Fitting a nanobody to a PadR family regulator

How can a binder cover exposed hydrocarbon while satisfying the polar groups around it? This site on a bacterial PadR family transcriptional regulator poses that problem, mixing leucine, valine and proline with charged side chains and amides.

Target sequence: MSAYEQMVKGNTPMLILSLLVEKPMHGYAIAKEIGQRTADLLRFREGTLYPTLHEMEQKGWIVGKWESTDGGRERKVYSITPQGLRELQRQQHAWQRFRNAVEAVMQRKSPPSAEGGVELCTT

Starting nanobody: QVQLQESGGGLVQPGGSLRLSCAASGSVSDVPAMGWYRQAPGKQREPVAISLKSGRTDYAEPVKGRFTISRDNAQNKVYLQMNSLKPEDTAVYYCWLKQRGQINLSWGQGTQVTVSS

Structure prediction before any mutation:
């Protein structure tokens, strides 16, 4: 697995939560939306996401409910929970801190931080 | 810029009820999600409830069955009906909203809820 693929795998839950905070979605819609927003740099088949979705349900970050479609078929629609929102914020903050640290070393710049002097939180 | 203002907090006895309100003002655009967090003294802020624009709601486990979130999509207001209040519900309650396309949540200033006999 390439370094790129390893980074993608480690951040897939954050990507899913980022979409689900905007609206409930079934797995096909999640995979399609990630592809569209990344210009297919990240391409997930629906079946590839289901192990991650299942794990996220077990952790209580999302909940799936069966809902009827126009054709009378049911599809599992995922929604973010309050615990999932907390996890999204945690992963977004961790990602931003890591990115800033890497850029400071690689570019020899002062770490870009939020203007306004936000103090480091003890979390 | 979006500003959030909570109201409806106060002192209440165990078993009592309160209704929190939150109004968004400023440059409010598409708001897919709104909700509530709370923070007890000396503790980290924790999620309480979420309401999606679609009408879907969900709750943190400690408050399920006791709290009800609702929102007014046209006015970008969110409410939290808190019933059967317990001393462990004592906290500052913060409303939040998520605007489409923004990473960070917008937060209110908080309203104190104290549950004490």
């Amino acid at each position: 697995m390439s370094a790129y693929e390893q980074m993608v795998k480690g951040n897939t839950p954050m990507l899913i939560l980022s979409l689900l905070v905007e609206k409930p979605m079934h797995g096909y819609a999640i995979a399609k939306e990630i592809g569209q927003r990344t210009a297919d740099l990240l391409r997930f088949r629906e079946g590839t996401l289901y192990p991650t979705l299942h794990e996220m349900e077990q952790k209580g970050w999302i909940v799936g409910k069966w809902e009827s479609t126009d054709g009378g078929r049911e599809r599992k629609v995922y929604s973010i929970t309050p615990q999932g929102l907390r996890e999204l914020q945690r992963q977004q903050h961790a990602w931003q801190r890591f990115r800033n640290a890497v850029e400071a070393v690689m570019q020899r710049k002062s770490p870009p931080s939020a203007e306004g002097g936000v103090e480091l939180c003890t979390t | 810029q979006v500003q959030l203002q909570e109201s409806g907090g106060g002192l209440v006895q165990p078993g009592g009820s309160l209704r929190l309100s939150c109004a968004a003002s400023g440059s409010v655009s598409d708001v897919p999600a709104m909700g509530w967090y709370r923070q007890a003294p000396g503790k980290q802020r924790e999620p309480v409830a979420i309401s999606l624009k679609s009408g879907r709601t969900d709750y943190a486990e400690p408050v399920k069955g006791r709290f009800t979130i609702s929102r007014d999509n046209a006015q970008n207001k969110v409410y939290l009906q808190m019933n059967s209040l317990k001393p462990e519900d004592t906290a500052v309650y913060y409303c939040w909203l998520k605007q489409r396309g923004q990473i960070n949540l917008s937060w209110g200033q908080g309203t104190q809820v104290t549950v004490s006999s």

Numbering runs sequentially along each chain rather than following an antibody scheme. All structures and outcomes here are computed, and binding has not been measured. Each step makes replacements in the nanobody and is compared with the working design, the best so far.

If we make Ala33Tyr + Arg56Thr, do we lose predicted affinity? Yes, it falls sharply, and no reliable complex emerges. Ala33 in CDR1 only grazes target Val21, while Arg56 in CDR2 hydrogen-bonds to target Ser79. Tyrosine may be too bulky or threonine too short, but the pair cannot be separated.

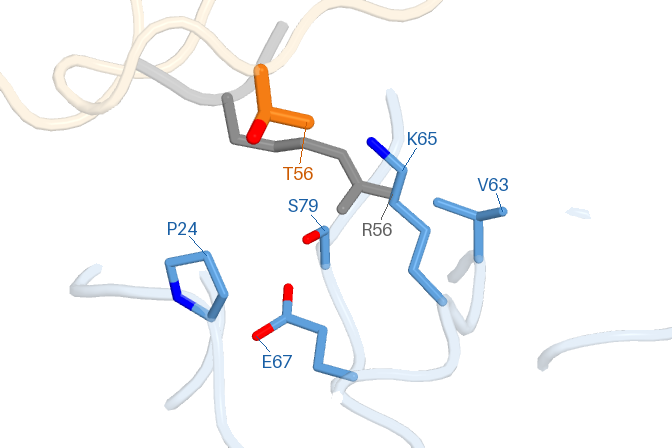
Arg56Thr beside target Pro24, Lys65 and Ser79, with the old side chain gray, the new one orange and target residues blue. The close-ups each come from a single predicted structure, whose polar contacts are dashed; the text follows the consensus of the predictions, so the two can differ.

How should Pro32Val + Thr57Lys rank against the working design in predicted binding? Above it, and both are carried forward. In CDR1, Pro32 rests on target Glu22, whereas valine also reaches target Val21, a plausible hydrophobic match. Position 57 in CDR2 has no steady contact either way. Binder Asn104 also gains a hydrogen bond to target His93. Neither replacement can claim the credit alone.

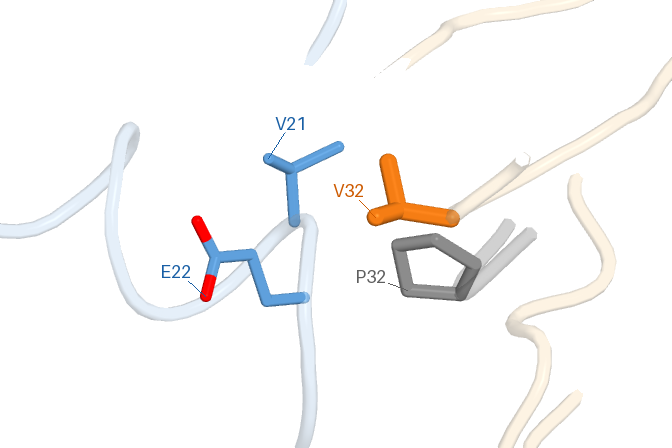
Pro32Val with target Val21 and Glu22.

Would Leu105Asp help or hurt the modelled interaction? It hurts, and is set aside. Leu105 in CDR3 lies against target Leu85 and Gln89, but aspartate merely brushes target Gln92. The binder shifts, its Pro47 and Ile50 leaving target Pro82. Losing the leucine's packing probably unsettles this version of the interface.

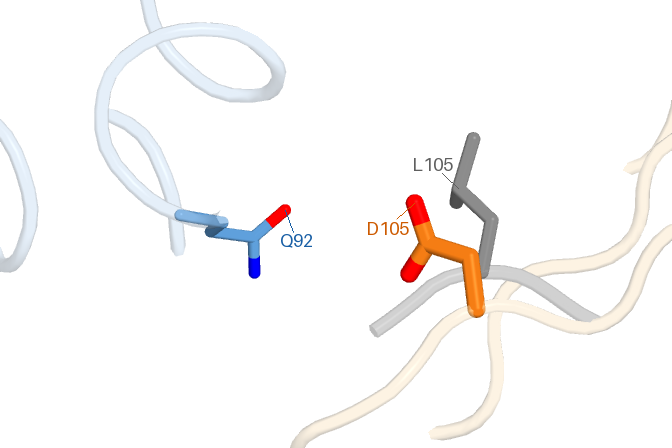
Leu105Asp near target Gln92, with the old binder laid onto the new pose.

Does Ile50Tyr + Trp96Phe cost predicted affinity? Yes, a great deal, leaving no dependable pose. Ile50 in CDR2 covers target Pro82 and Leu85, and Trp96 in CDR3 also meets Leu85. Both new rings could pack against hydrocarbon, so shape may be the difficulty, though at which position is unclear.

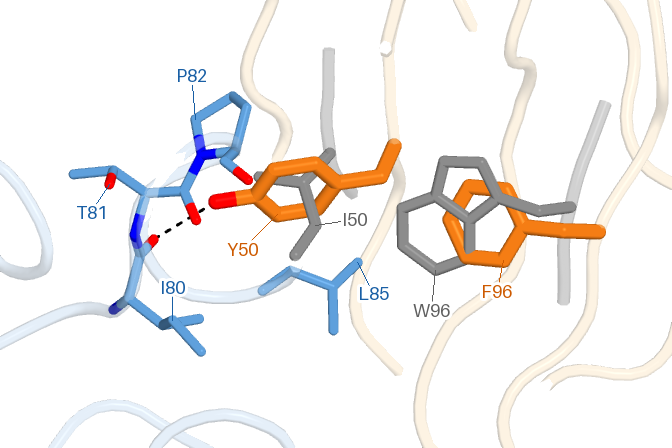
Ile50Tyr + Trp96Phe with target Ile80, Thr81, Pro82 and Leu85.

Where should Leu52His + Ser54Asn rank in predicted binding? Far below the working design, with no trustworthy placement. In CDR2, Leu52 nestles among target Val21, Lys23 and Ile80, while Ser54 skims target Pro24. A polar imidazole may suit the leucine's greasy surroundings poorly, although the asparagine could contribute.

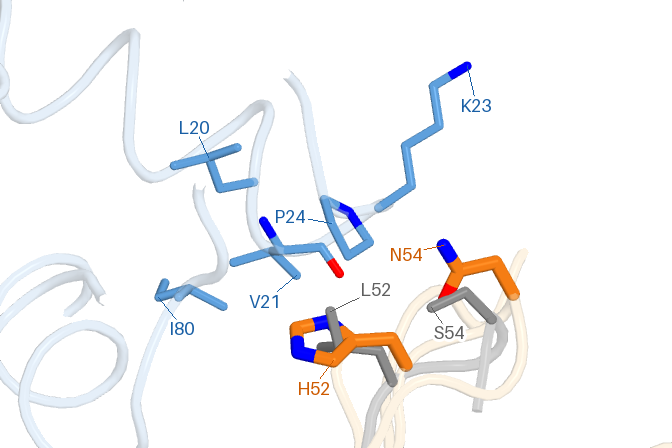
Leu52His + Ser54Asn with target Val21, Lys23, Pro24 and Ile80.

Would Lys98Tyr + Arg100Asn help or hurt in the model? It hurts badly, and the complex becomes uncertain. In CDR3, Lys98 leans on target Val21, and Arg100 forms a salt bridge with target Glu22 despite the like charge of target Arg37 nearby. The pair removes both that ionic partner and a flexible chain, and either loss could matter.

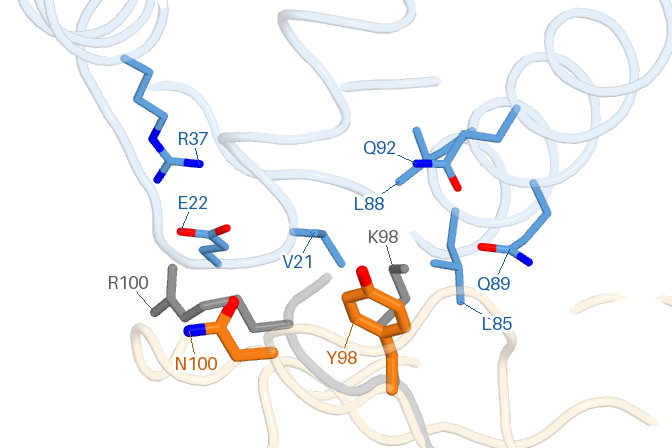
Lys98Tyr + Arg100Asn laid onto the earlier design's pose, with target Val21, Glu22, Arg37 and Leu85.

If we make Val32His + Leu105Lys, is predicted affinity lost? Yes, heavily, with no credible pose to inspect. Binder Val32 sits against target Val21 and Glu22, and binder Leu105 against target Leu85 and Gln89. Larger polar groups may disrupt the packing at either spot.

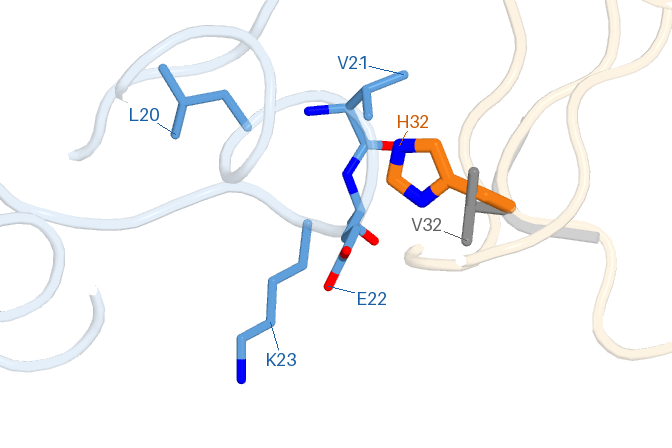
Val32His laid onto the earlier design's pose, near target Leu20, Val21, Glu22 and Lys23.

How should Leu52Gly + Arg56Leu rank in predicted binding? Far below the working design, again without a settled complex. Glycine offers no side chain to target Val21, Lys23 and Ile80, and leucine cannot repeat the arginine's hydrogen bond to target Ser79. Either could be responsible.

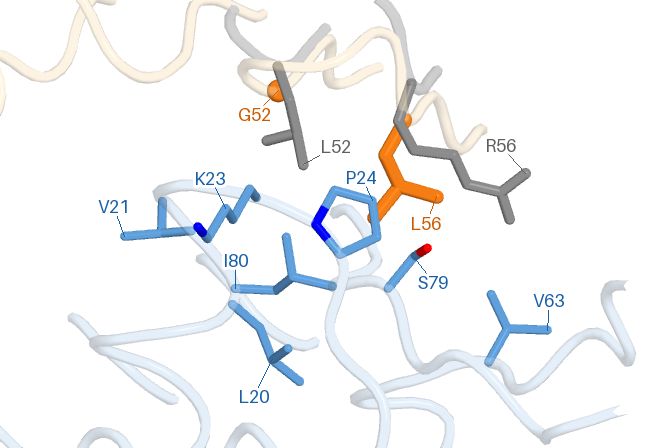
Leu52Gly + Arg56Leu laid onto the earlier design's pose, with target Val21, Lys23, Ser79 and Ile80.

Would Ala33Val help or hurt the modelled interaction? It hurts greatly, and no reliable pose remains. The alanine's faint contact with target Val21 does not explain so large an effect. There may simply be no room for more than a methyl group, which would also fit the earlier tyrosine variant.

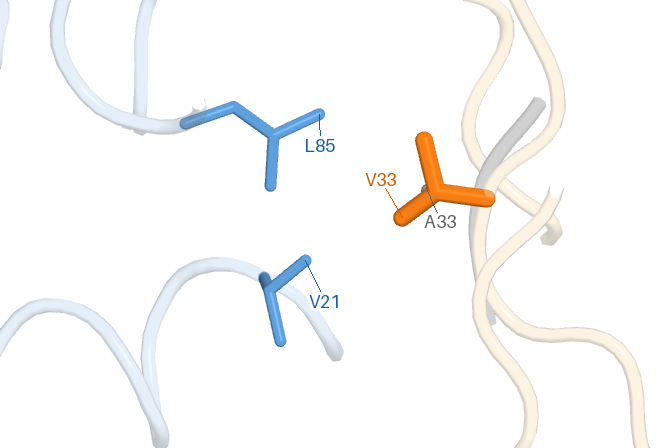
Ala33Val with target Val21 and Leu85.

Do we lose predicted affinity with Leu52Phe + Ser54Lys? Yes, it drops steeply, and the binder's position is unresolved. Phenylalanine stays hydrophobic, but its flat ring may not fit between target Val21, Lys23 and Ile80. Lysine also brings length and charge where serine only skims target Pro24, so the cause remains open.

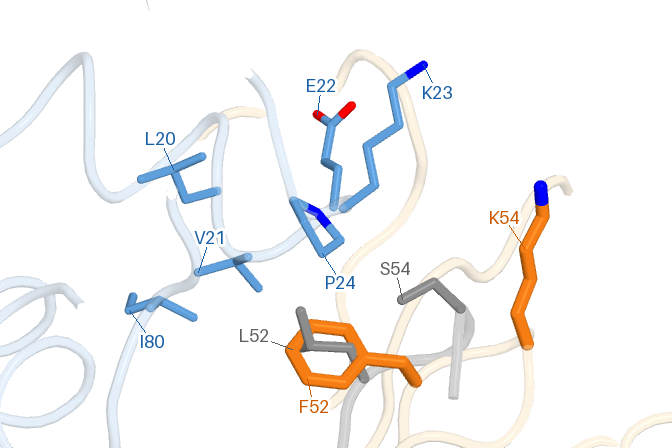
Leu52Phe + Ser54Lys with target Val21, Lys23, Pro24 and Ile80.

Where should Leu105His rank in predicted binding? Far below the working design, with no convincing complex. This replacement comes alone, so the loss belongs to position 105. A rigid, polar ring apparently cannot stand in for leucine against target Leu85 and Gln89.

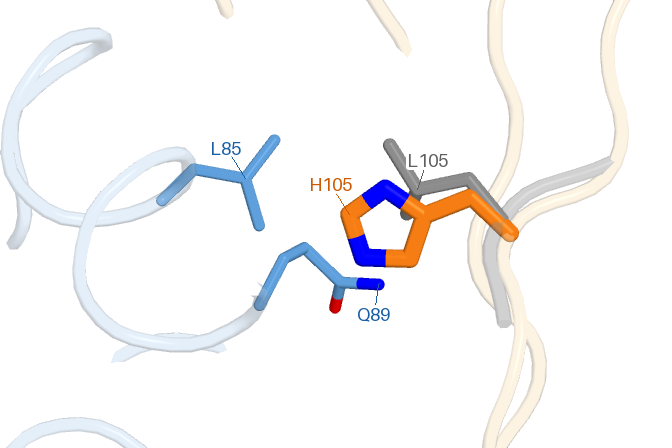
Leu105His laid onto the earlier design's pose, beside target Leu85 and Gln89.

Would Arg56Trp + Leu105Asp help or hurt the modelled interaction? It helps, and both join the working design. Arg56 touches target Pro24 and Ser79 but sits near the positive target Lys65. Tryptophan removes that like-charge pairing, extends the packing to target Val63, and trades the Ser79 hydrogen bond for one to the backbone of target Ile80. Asp105 now hydrogen-bonds to target Gln89, and binder Tyr37 packs against that glutamine and target Leu85, although binder Val32 leaves target Val21. Since aspartate alone does worse, tryptophan makes the difference, perhaps by holding a pose in which aspartate finds a partner.

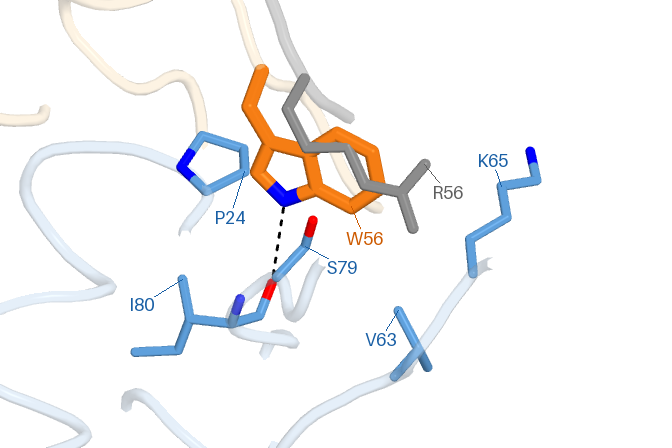
Arg56Trp with target Pro24, Val63, Lys65, Ser79 and Ile80.

If we make Ser54Lys + Tyr59Phe, do we lose predicted affinity? No, we gain it, and both are kept. In CDR2, position 54 rests on target Lys23 and position 59 grazes target Pro82, before and after. Binder Ile50 moves from target Ile80 and Thr81 onto Pro82, but the contacts offer no clear explanation. Lysine being acceptable here casts suspicion on Phe52 in the earlier pair.

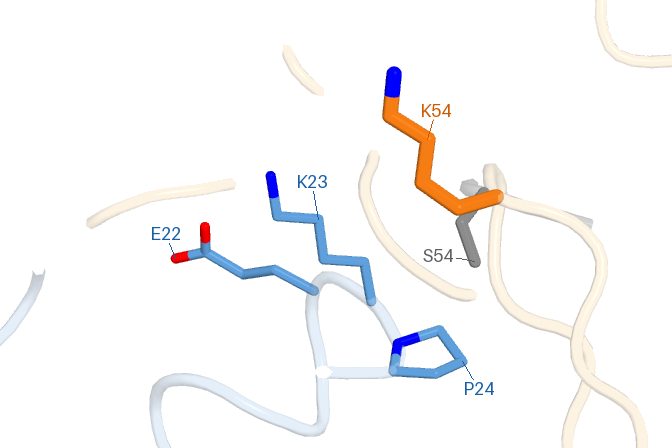
Ser54Lys with target Glu22, Lys23 and Pro24.

How should Trp56Tyr + Asp105Leu rank in predicted binding? About level with the working design, which stays unchanged. Tyrosine keeps the packing on target Pro24 and Ser79 and the bond to the Ile80 backbone, but misses Val63. Leucine packs against target Gln89 instead of hydrogen-bonding to it. Binder Tyr37 loses its bond to Gln89, while binder Asn104 gains one to target His93. These exchanges may roughly cancel.

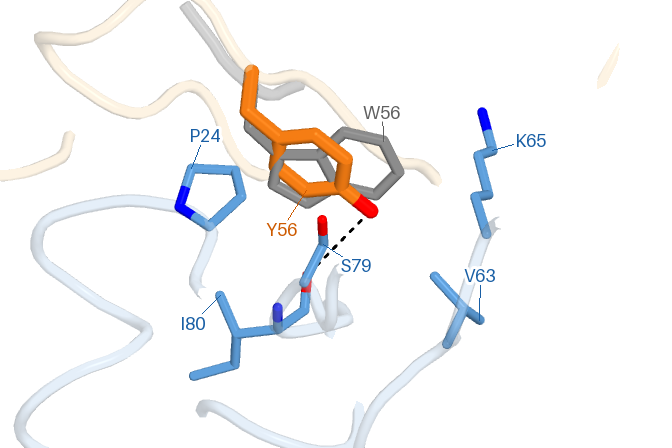
Trp56Tyr with target Pro24, Val63, Ser79 and Ile80.

Would Trp96Val help or hurt the modelled interaction? It helps, and valine is adopted. Tryptophan presses on target Leu85, whereas valine only brushes Leu85 and Gln89. The gains appear in the binder's framework: Tyr37 leaves Leu85 to pack on target Arg86 and hydrogen-bond to its backbone, and Pro47 reaches target Gln83. Removing bulk seems to let the framework settle against this helix.

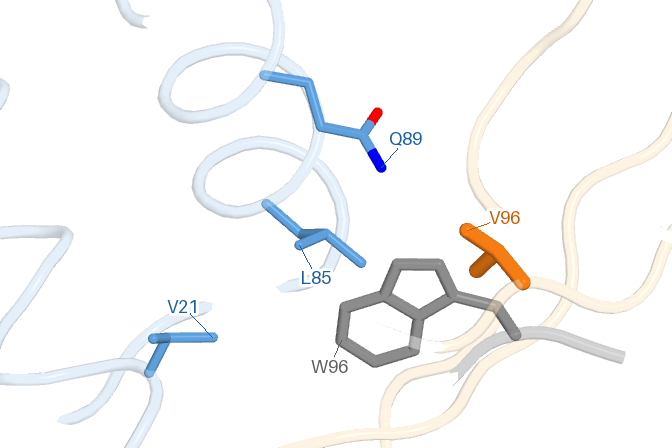
Trp96Val with target Val21, Leu85 and Gln89.

Does Lys54Ser + Phe59Ser cost predicted affinity? No, it is roughly maintained, and the working design stands. Ser54 still meets target Lys23, Ser59 still grazes target Pro82, and binder Ala60 gains contact with that proline. Neither the lysine nor the aromatic ring appears essential.

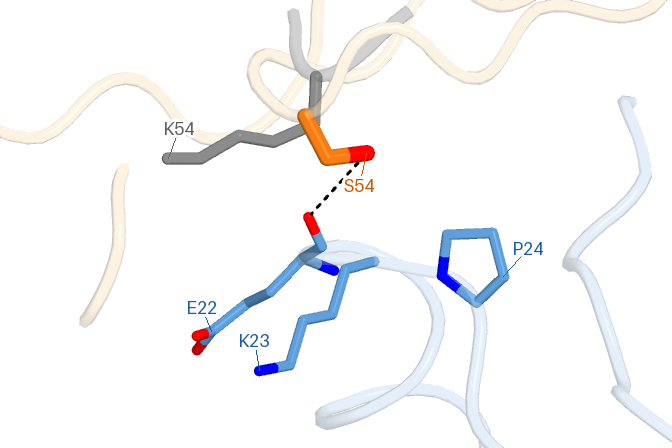
Lys54Ser with target Glu22, Lys23 and Pro24.

The best design overall carries Pro32Val + Ser54Lys + Arg56Trp + Thr57Lys + Tyr59Phe + Trp96Val + Leu105Asp. Its predicted binding ranks far above that of the start, and its interface is modelled with confidence.

Final nanobody: QVQLQESGGGLVQPGGSLRLSCAASGSVSDVVAMGWYRQAPGKQREPVAISLKKGWKDFAEPVKGRFTISRDNAQNKVYLQMNSLKPEDTAVYYCVLKQRGQINDSWGQGTQVTVSS

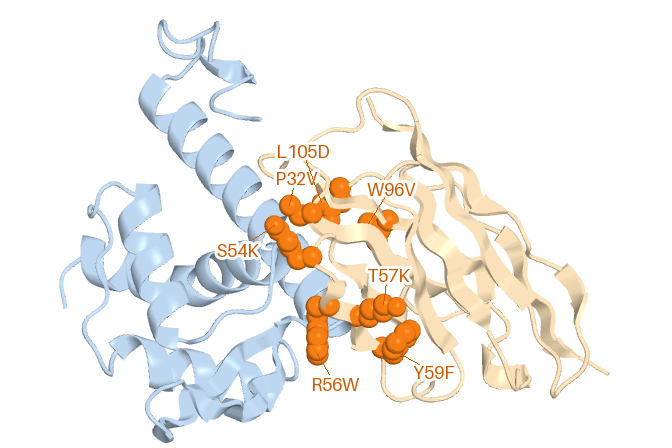
The whole final complex, with the target pale blue, the binder pale orange and side chains that differ from the start as orange spheres.

What, then, does this target want? The predictions favor aliphatic binder residues on its hydrophobic patches, Leu52 against Val21, Lys23 and Ile80, and Ile50 against Pro82 and Leu85. At binder position 56 they favor an aromatic hydrogen-bond donor that covers target Pro24 and reaches the Ile80 backbone. Valine at 96 is preferred to tryptophan, with binder Tyr37 and Pro47 lying along the target helix around Arg86. Binder Arg100 pairs with target Glu22, and binder Lys98 spans target Val21, Leu85 and Leu88 to bond with Gln92, though these two are only tested together.

Binder position 105, facing target Gln89, accepts leucine, or aspartate when accompanied by Trp56, and positions 54 and 59 look permissive. The predictions argue against enlarging Ala33 or placing histidine at 105. Less certainly, because the evidence comes from paired replacements, they also discourage disturbing Ile50, Leu52, Lys98 or Arg100, or putting threonine or leucine at 56.